Side-chain requirements of a minibinder against a Sphingobium Rap1a domain protein

The site on the Rap1a immunity protein domain-containing protein from Sphingobium posed a mixed chemical problem. Valine, proline and tryptophan side chains lay among charged and polar groups, so a binder had to cover nonpolar surface while accommodating neighbours that prefer water or hydrogen bonds.

Target sequence: MFETGATLLAKCRNKAPEYALACTAYVVGVVDGIRKDVFIGRARPVCWPDSMSAVEARRLTVAYLERWPDQRSAPASVLVSVALNERWPCQK

Starting minibinder, 91 residues: SIYEDLLKFSEEAAEFFKERGEEKAEKKAEEAIEELKERKGESNRELANIAFEGLLLALIYVEDEEIKKEFRAKNSKFMKKMARKLEEEES

Structure prediction before any mutation:
């Protein structure tokens, strides 16, 4: 495990361009990893749209991390997944 | 073991929601329990991710804000405890 919610959020909040790139790259990597796991049958389908942009995935992730400080010790990859599934739940 | 701790807390979460009438959250916790049982034998990190994700999703469905706040606090303590145990195992 490389990032917690706390370490990811710190990168996403840092104004230096290399940290902005690191934040976005991490989020996109998690999204692609989840899509790969769905494709190969290791994960349940997601309901977020194929057209979801990197900017939107990052925005939702950061908003989630800021809203719930007490969850930031969890793996960042779990928190990215939860943030996106909160926005696009698969069923009511 | 880590598996037993993950399963026990997930079962306690389902019961917590059931006792308080949070049916949708209970169902999400039950799904996490079933997934843990189906994937027993996978790495402790993968099993912890299943439980953490499942119970955070269950919180999304909690309708009563006081119940949501109470469970979020319990879940945060649990996640911190399990993160510590996982770190110790991997070092």

The binder faced the target mainly through helices 3 and 4, with charged contacts from helix 2 and the following loop. Nothing was measured in a laboratory; all structures and outcomes were computed predictions. Each variant was made from, and compared with, the parent sequence, meaning the best design at that point.

Judged against the parent sequence, N49D conferred diminished predicted binding. In helix 3, N49 had rested against target V78, whereas the variant could not be placed reliably on the target. Aspartate is close to asparagine in size, so the likely cost was a negative charge beside a nonpolar side chain.

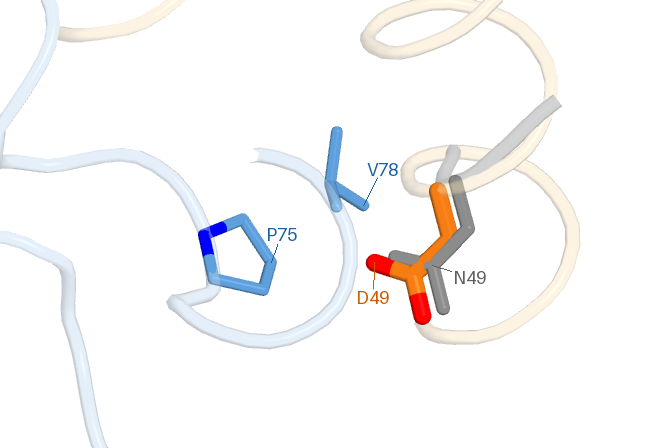
Binder mutation N49D, with the old side chain in gray, the new one in orange and target P75 and V78 in blue. Throughout, dashed lines are the polar contacts of just the one model drawn; the discussion ignores those that don't recur across predictions.

Versus the parent sequence, the variant combining K27E with N49D was predicted to be a far weaker binder. K27, in helix 2, had no consistent target partner, and again no dependable binding arrangement emerged. The charge reversal may have compounded the harm from N49D, although the contacts did not show how.

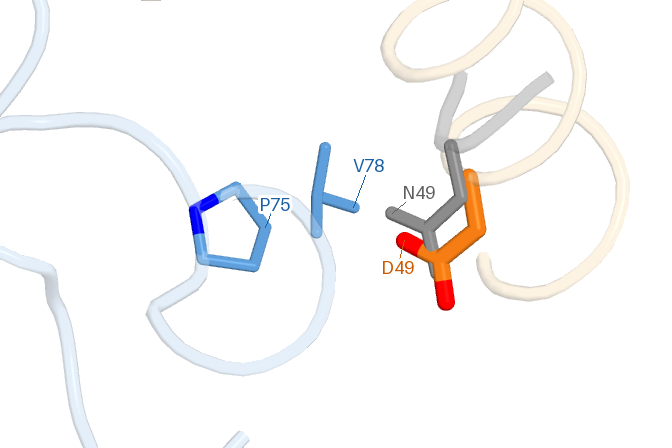
The N49D mutation of the double variant, with target P75 and V78.

S10T seemed not to matter for predicted binding and was not retained. Neither serine nor threonine at this helix 1 position engaged the target. Elsewhere, binder S76 lost its hydrogen bond to the side chain of target D70, apparently at little cost.

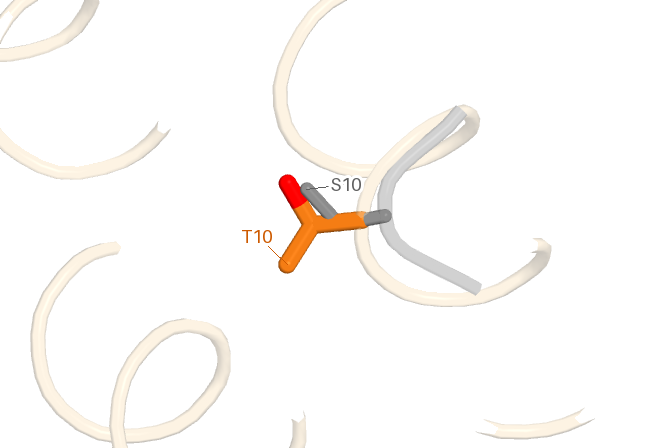
Binder mutation S10T, with no target residue near enough to be drawn.

For E42Q, the computed binding outlook was negative. The loop residue E42 had formed a salt bridge with target R42, which glutamine only grazed. Binder R39 gained a hydrogen bond to the backbone of that arginine, but this apparently did not make up for the lost charge pair.

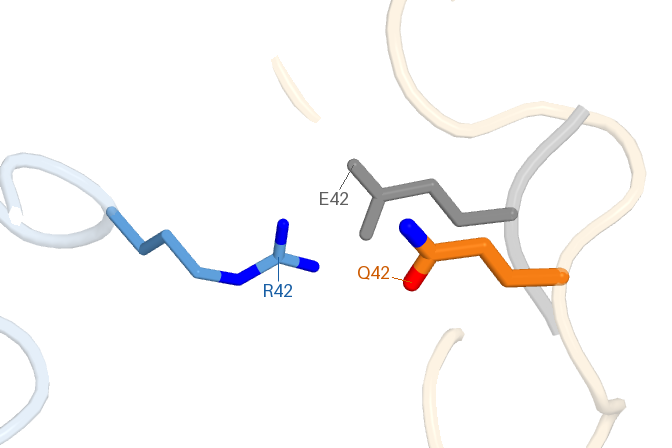
Binder mutation E42Q beside target R42.

With L57F, the predicted strength of binding grew, and the variant became the parent sequence. L57, in helix 3, had packed against target V82; phenylalanine kept that contact and also reached target N85. Binder Y61 gained a hydrogen bond to the backbone of target C90. The larger, flat ring probably covered this face of the target helix more fully.

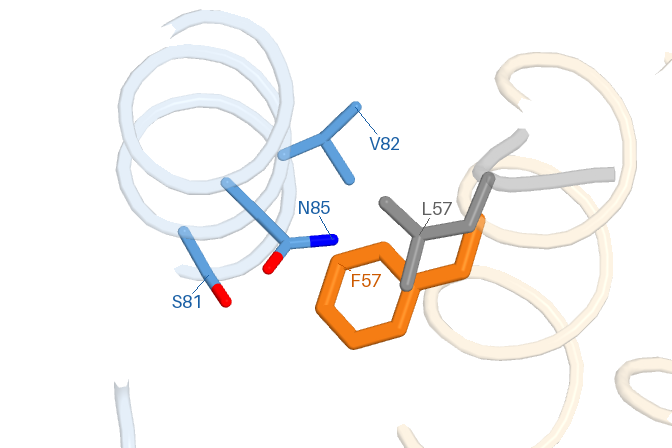
Binder mutation L57F with target S81, V82 and N85.

Compared with the new parent sequence, E31G together with F57W conferred greatly diminished predicted binding. Glycine removed the salt bridge that E31 made with target R44 in the parent, and may have loosened helix 2. Tryptophan still met target N85 but lost V82, suggesting a poorer fit for the bulkier ring. The effects of the two mutations could not be separated.

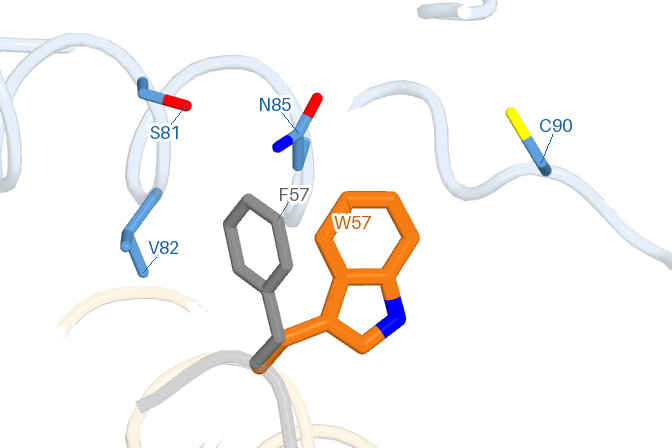
Binder mutation F57W with target S81, V82, N85 and C90.

The E42R variant was expected to bind more weakly than the parent sequence. The salt bridge to target R42 gave way to two arginines lying against each other, and binder F57 lost contact with target V82. Binder E46 formed a new salt bridge with target R42, without rescuing the variant. Together with E42Q, this suggested a preference for an acid in this loop position.

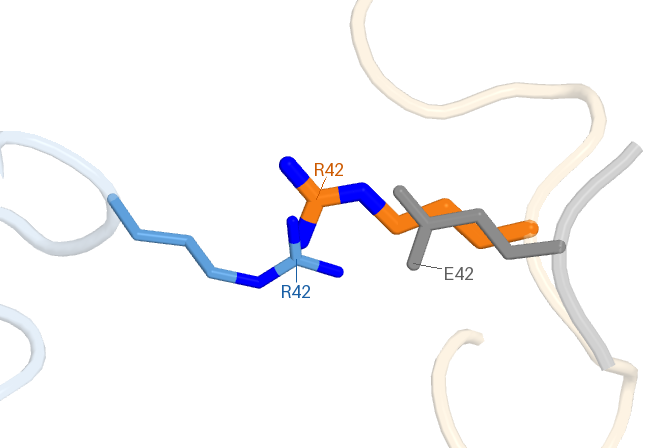
Binder mutation E42R beside target R42.

R72F seemed to hurt predicted binding severely. From helix 4, R72 had lain against target W68, but with phenylalanine the binder's position became uncertain. Arginine can stack on a tryptophan ring and also complement an acid such as the nearby target D70, a combination that a purely nonpolar ring presumably could not replace.

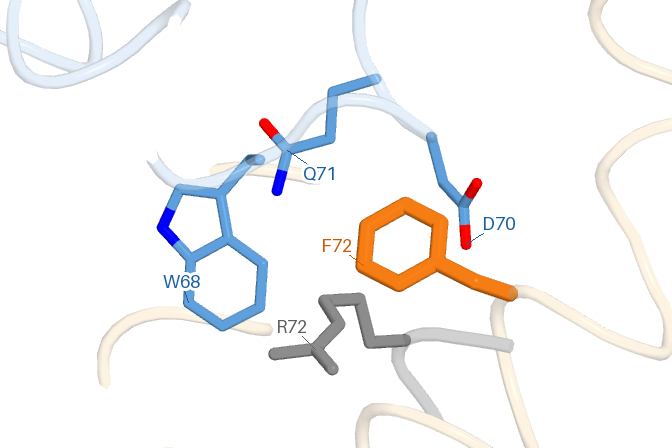
Binder mutation R72F with target W68, D70 and Q71.

The modelled binding outlook for E53F was strongly negative. E53, in helix 3, had hydrogen-bonded to target S81, whereas phenylalanine simply pressed against S81 and V82. Binder F57 lost target V82 and binder Y61 lost its bond to target C90, although binder R72 gained a backbone hydrogen bond to target Q71. The ring probably crowded F57 as well as removing a useful polar contact.

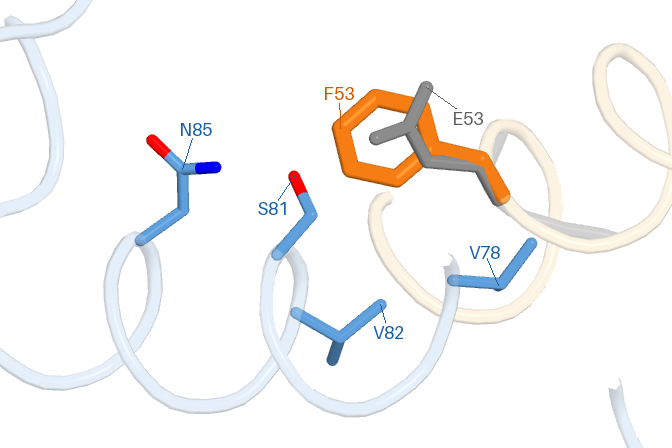
Binder mutation E53F with target V78, S81, V82 and N85.

For the S76H variant, the predicted strength of binding shrank sharply. Like serine, histidine at this helix 4 position sat against target D70 and hydrogen-bonded to its backbone. The losses lay elsewhere, as binder F57 parted from target V82 and binder M79 from target A74. The larger side chain may have wedged the two surfaces apart.

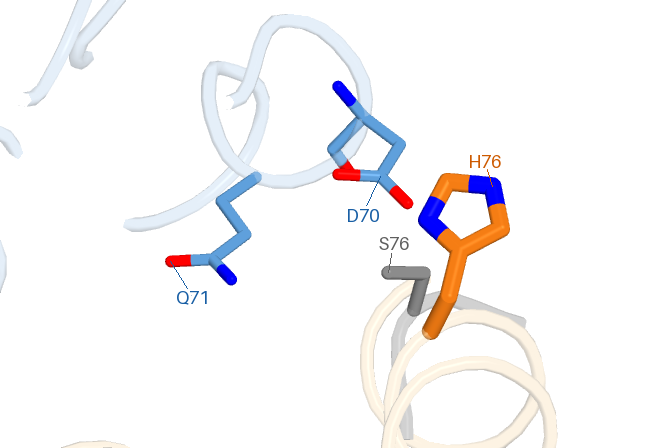
Binder mutation S76H with target D70 and Q71.

Judged against the parent sequence, K28Q with R45K conferred much poorer predicted binding. K28 in helix 2 and R45 in helix 3 had only brushed target K92 and M1, respectively, yet the variant yielded no trustworthy model of the complex. Such marginal contacts did not explain so large a loss, and neither mutation was tested alone.

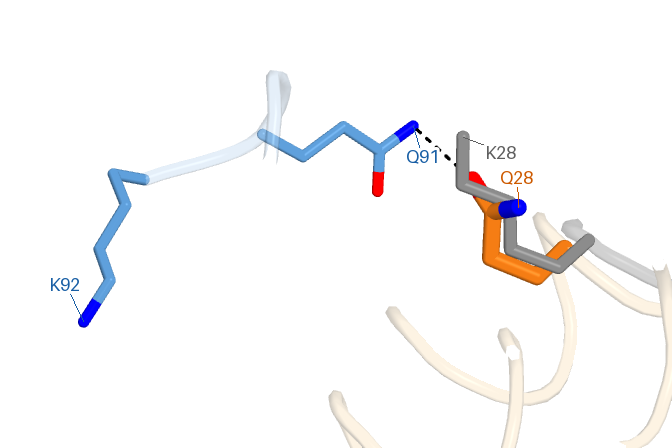
Binder mutation K28Q with target Q91 and K92.

A83M seemed to help predicted binding greatly and was carried forward. Alanine at this helix 4 position had made no lasting contact, whereas methionine reached target M1 and P75. Its long, flexible side chain probably buried a nonpolar patch that a methyl group was too short to cover.

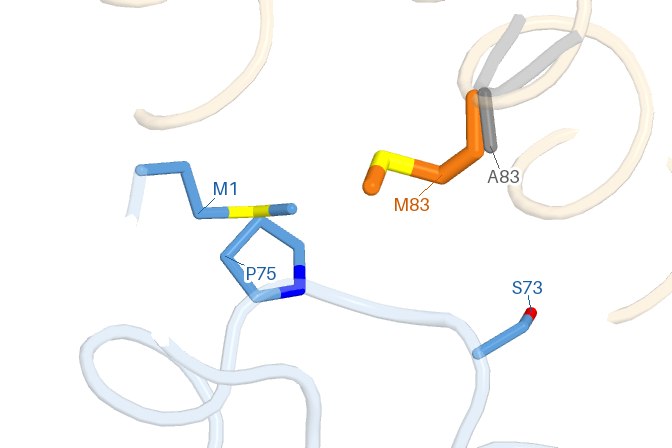
Binder mutation A83M with target M1, S73 and P75.

For M83N, the computed binding outlook was strongly negative. Asparagine exchanged the packing against target M1 and P75 for a hydrogen bond to the backbone of target S73, while binder R39 lost its bond to the backbone of target R42. As with alanine, the comparison suggested that nonpolar reach was what mattered at position 83.

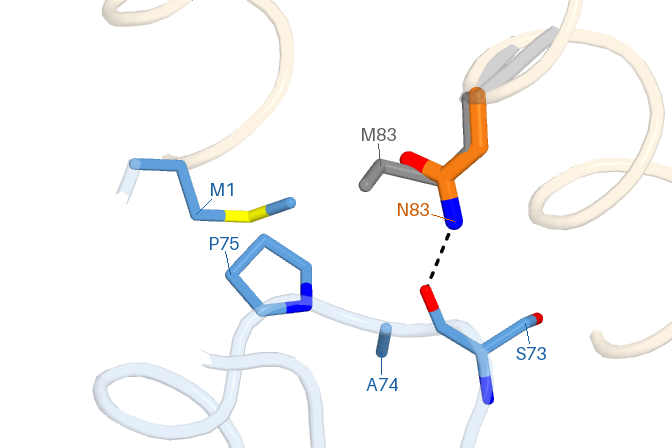
Binder mutation M83N with target M1, S73, A74 and P75.

With K28Y and Y61R together, the predicted strength of binding grew, and both entered the parent sequence. K28 had no stable partner in the preceding model, and tyrosine made only glancing contact with target N85, C90 and Q91. In helix 3, Y61 had leaned on target Q91, whereas arginine hydrogen-bonded to the backbone of target N85 and E86 and lay against P89. Binder L56 and L59 also gained packing against target Q71, and L59 against target W68. The pair may have seated helix 3 more closely, but neither mutation could be credited alone.

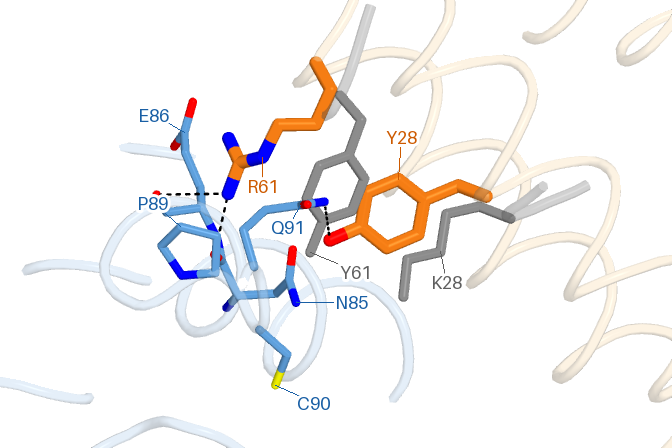
Binder mutations Y61R and K28Y with target N85, E86, P89, C90 and Q91.

For the E35L variant, the predicted strength of binding persisted, and the parent sequence was kept. E35, in helix 2, had scarcely reached target R44. Leucine packed against it, and binder K27 gained contact with target Q91, but these additions brought no evident benefit.

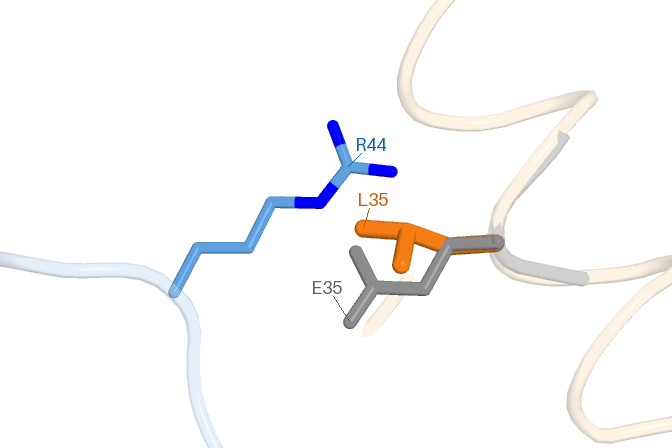
Binder mutation E35L beside target R44.

Relative to the parent sequence, R61E with I67T conferred essentially no change in predicted binding and was not adopted. Glutamate lost the backbone hydrogen bonds to target N85 and E86 and only skimmed P89, while position 67 in helix 4 had no regular target contact before or after. Binder L59, I60 and K68 lost packing against target Q71, V82 and W68, respectively. The contacts did not explain this tolerance; unless I67T compensated, the arginine's charge and hydrogen bonds appeared dispensable.

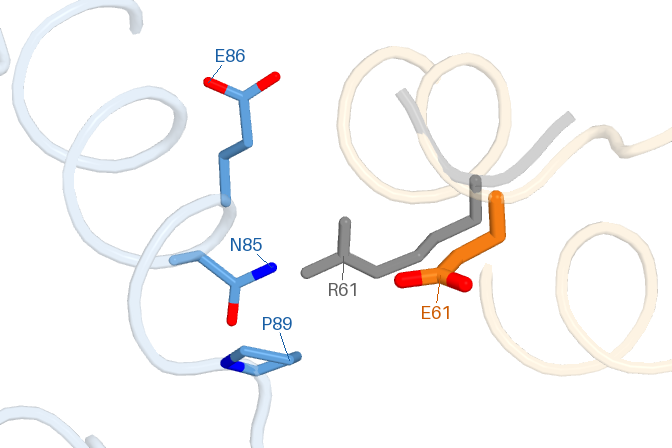
Binder mutation R61E with target N85, E86 and P89.

Versus the parent sequence, the R61G variant was predicted to be a far weaker binder. Glycine gave up the contacts with target N85, E86 and P89, and binder R39 lost its bond to the backbone of target R42. Because glutamate had been tolerated with little contact, the penalty may have come from having no side chain at all, which tends to destabilize a helix.

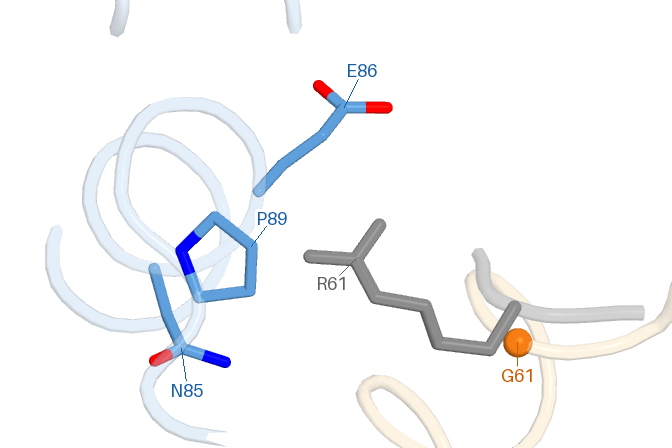
Binder mutation R61G with target N85, E86 and P89.

The best design overall carried K28Y, L57F, Y61R and A83M. It was predicted to bind far better than the starting design, and its interface was modelled with confidence.

Final sequence: SIYEDLLKFSEEAAEFFKERGEEKAEKYAEEAIEELKERKGESNRELANIAFEGLLFALIRVEDEEIKKEFRAKNSKFMKKMMRKLEEEES

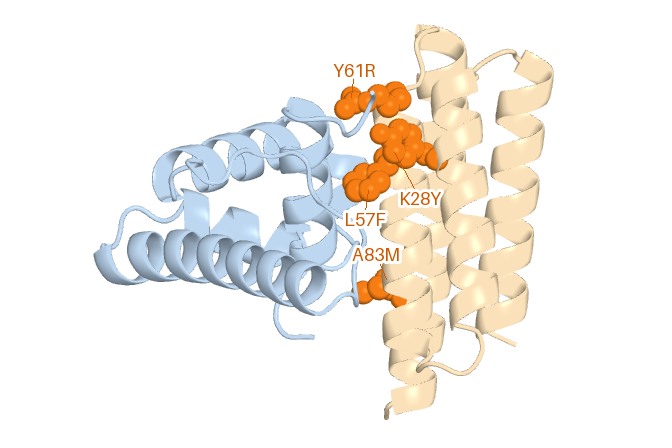
The final complex, with the target in pale blue, the binder in pale orange and the side chains that differ from the start as orange spheres.

Overall, the predictions favored a binder that covered the target's nonpolar surface with helices 3 and 4. The clearest gains came from phenylalanine at position 57, against target V82 and N85, and methionine at 83, against target M1 and P75. Binder F52, L56, L59, I60 and M79 supplied further packing but were never varied. Among the polar positions, the predictions favored a neutral amide at 49 beside target V78, a hydrogen-bonding glutamate at 53 for target S81, arginine at 72 for target W68 and D70, a small serine at 76 against target D70, and an acid at 42 near target R42. Position 61 accepted long side chains of either charge in the combinations tested.

The predictions argued against aspartate at 49, loss of the acid at 42, rings at 53, 72 or 76, a short or polar residue at 83, and glycine at 61. The pairs E31G with F57W and K28Q with R45K were also disfavored. Added bulk was favored where it reached uncovered surface while preserving the neighbouring contacts.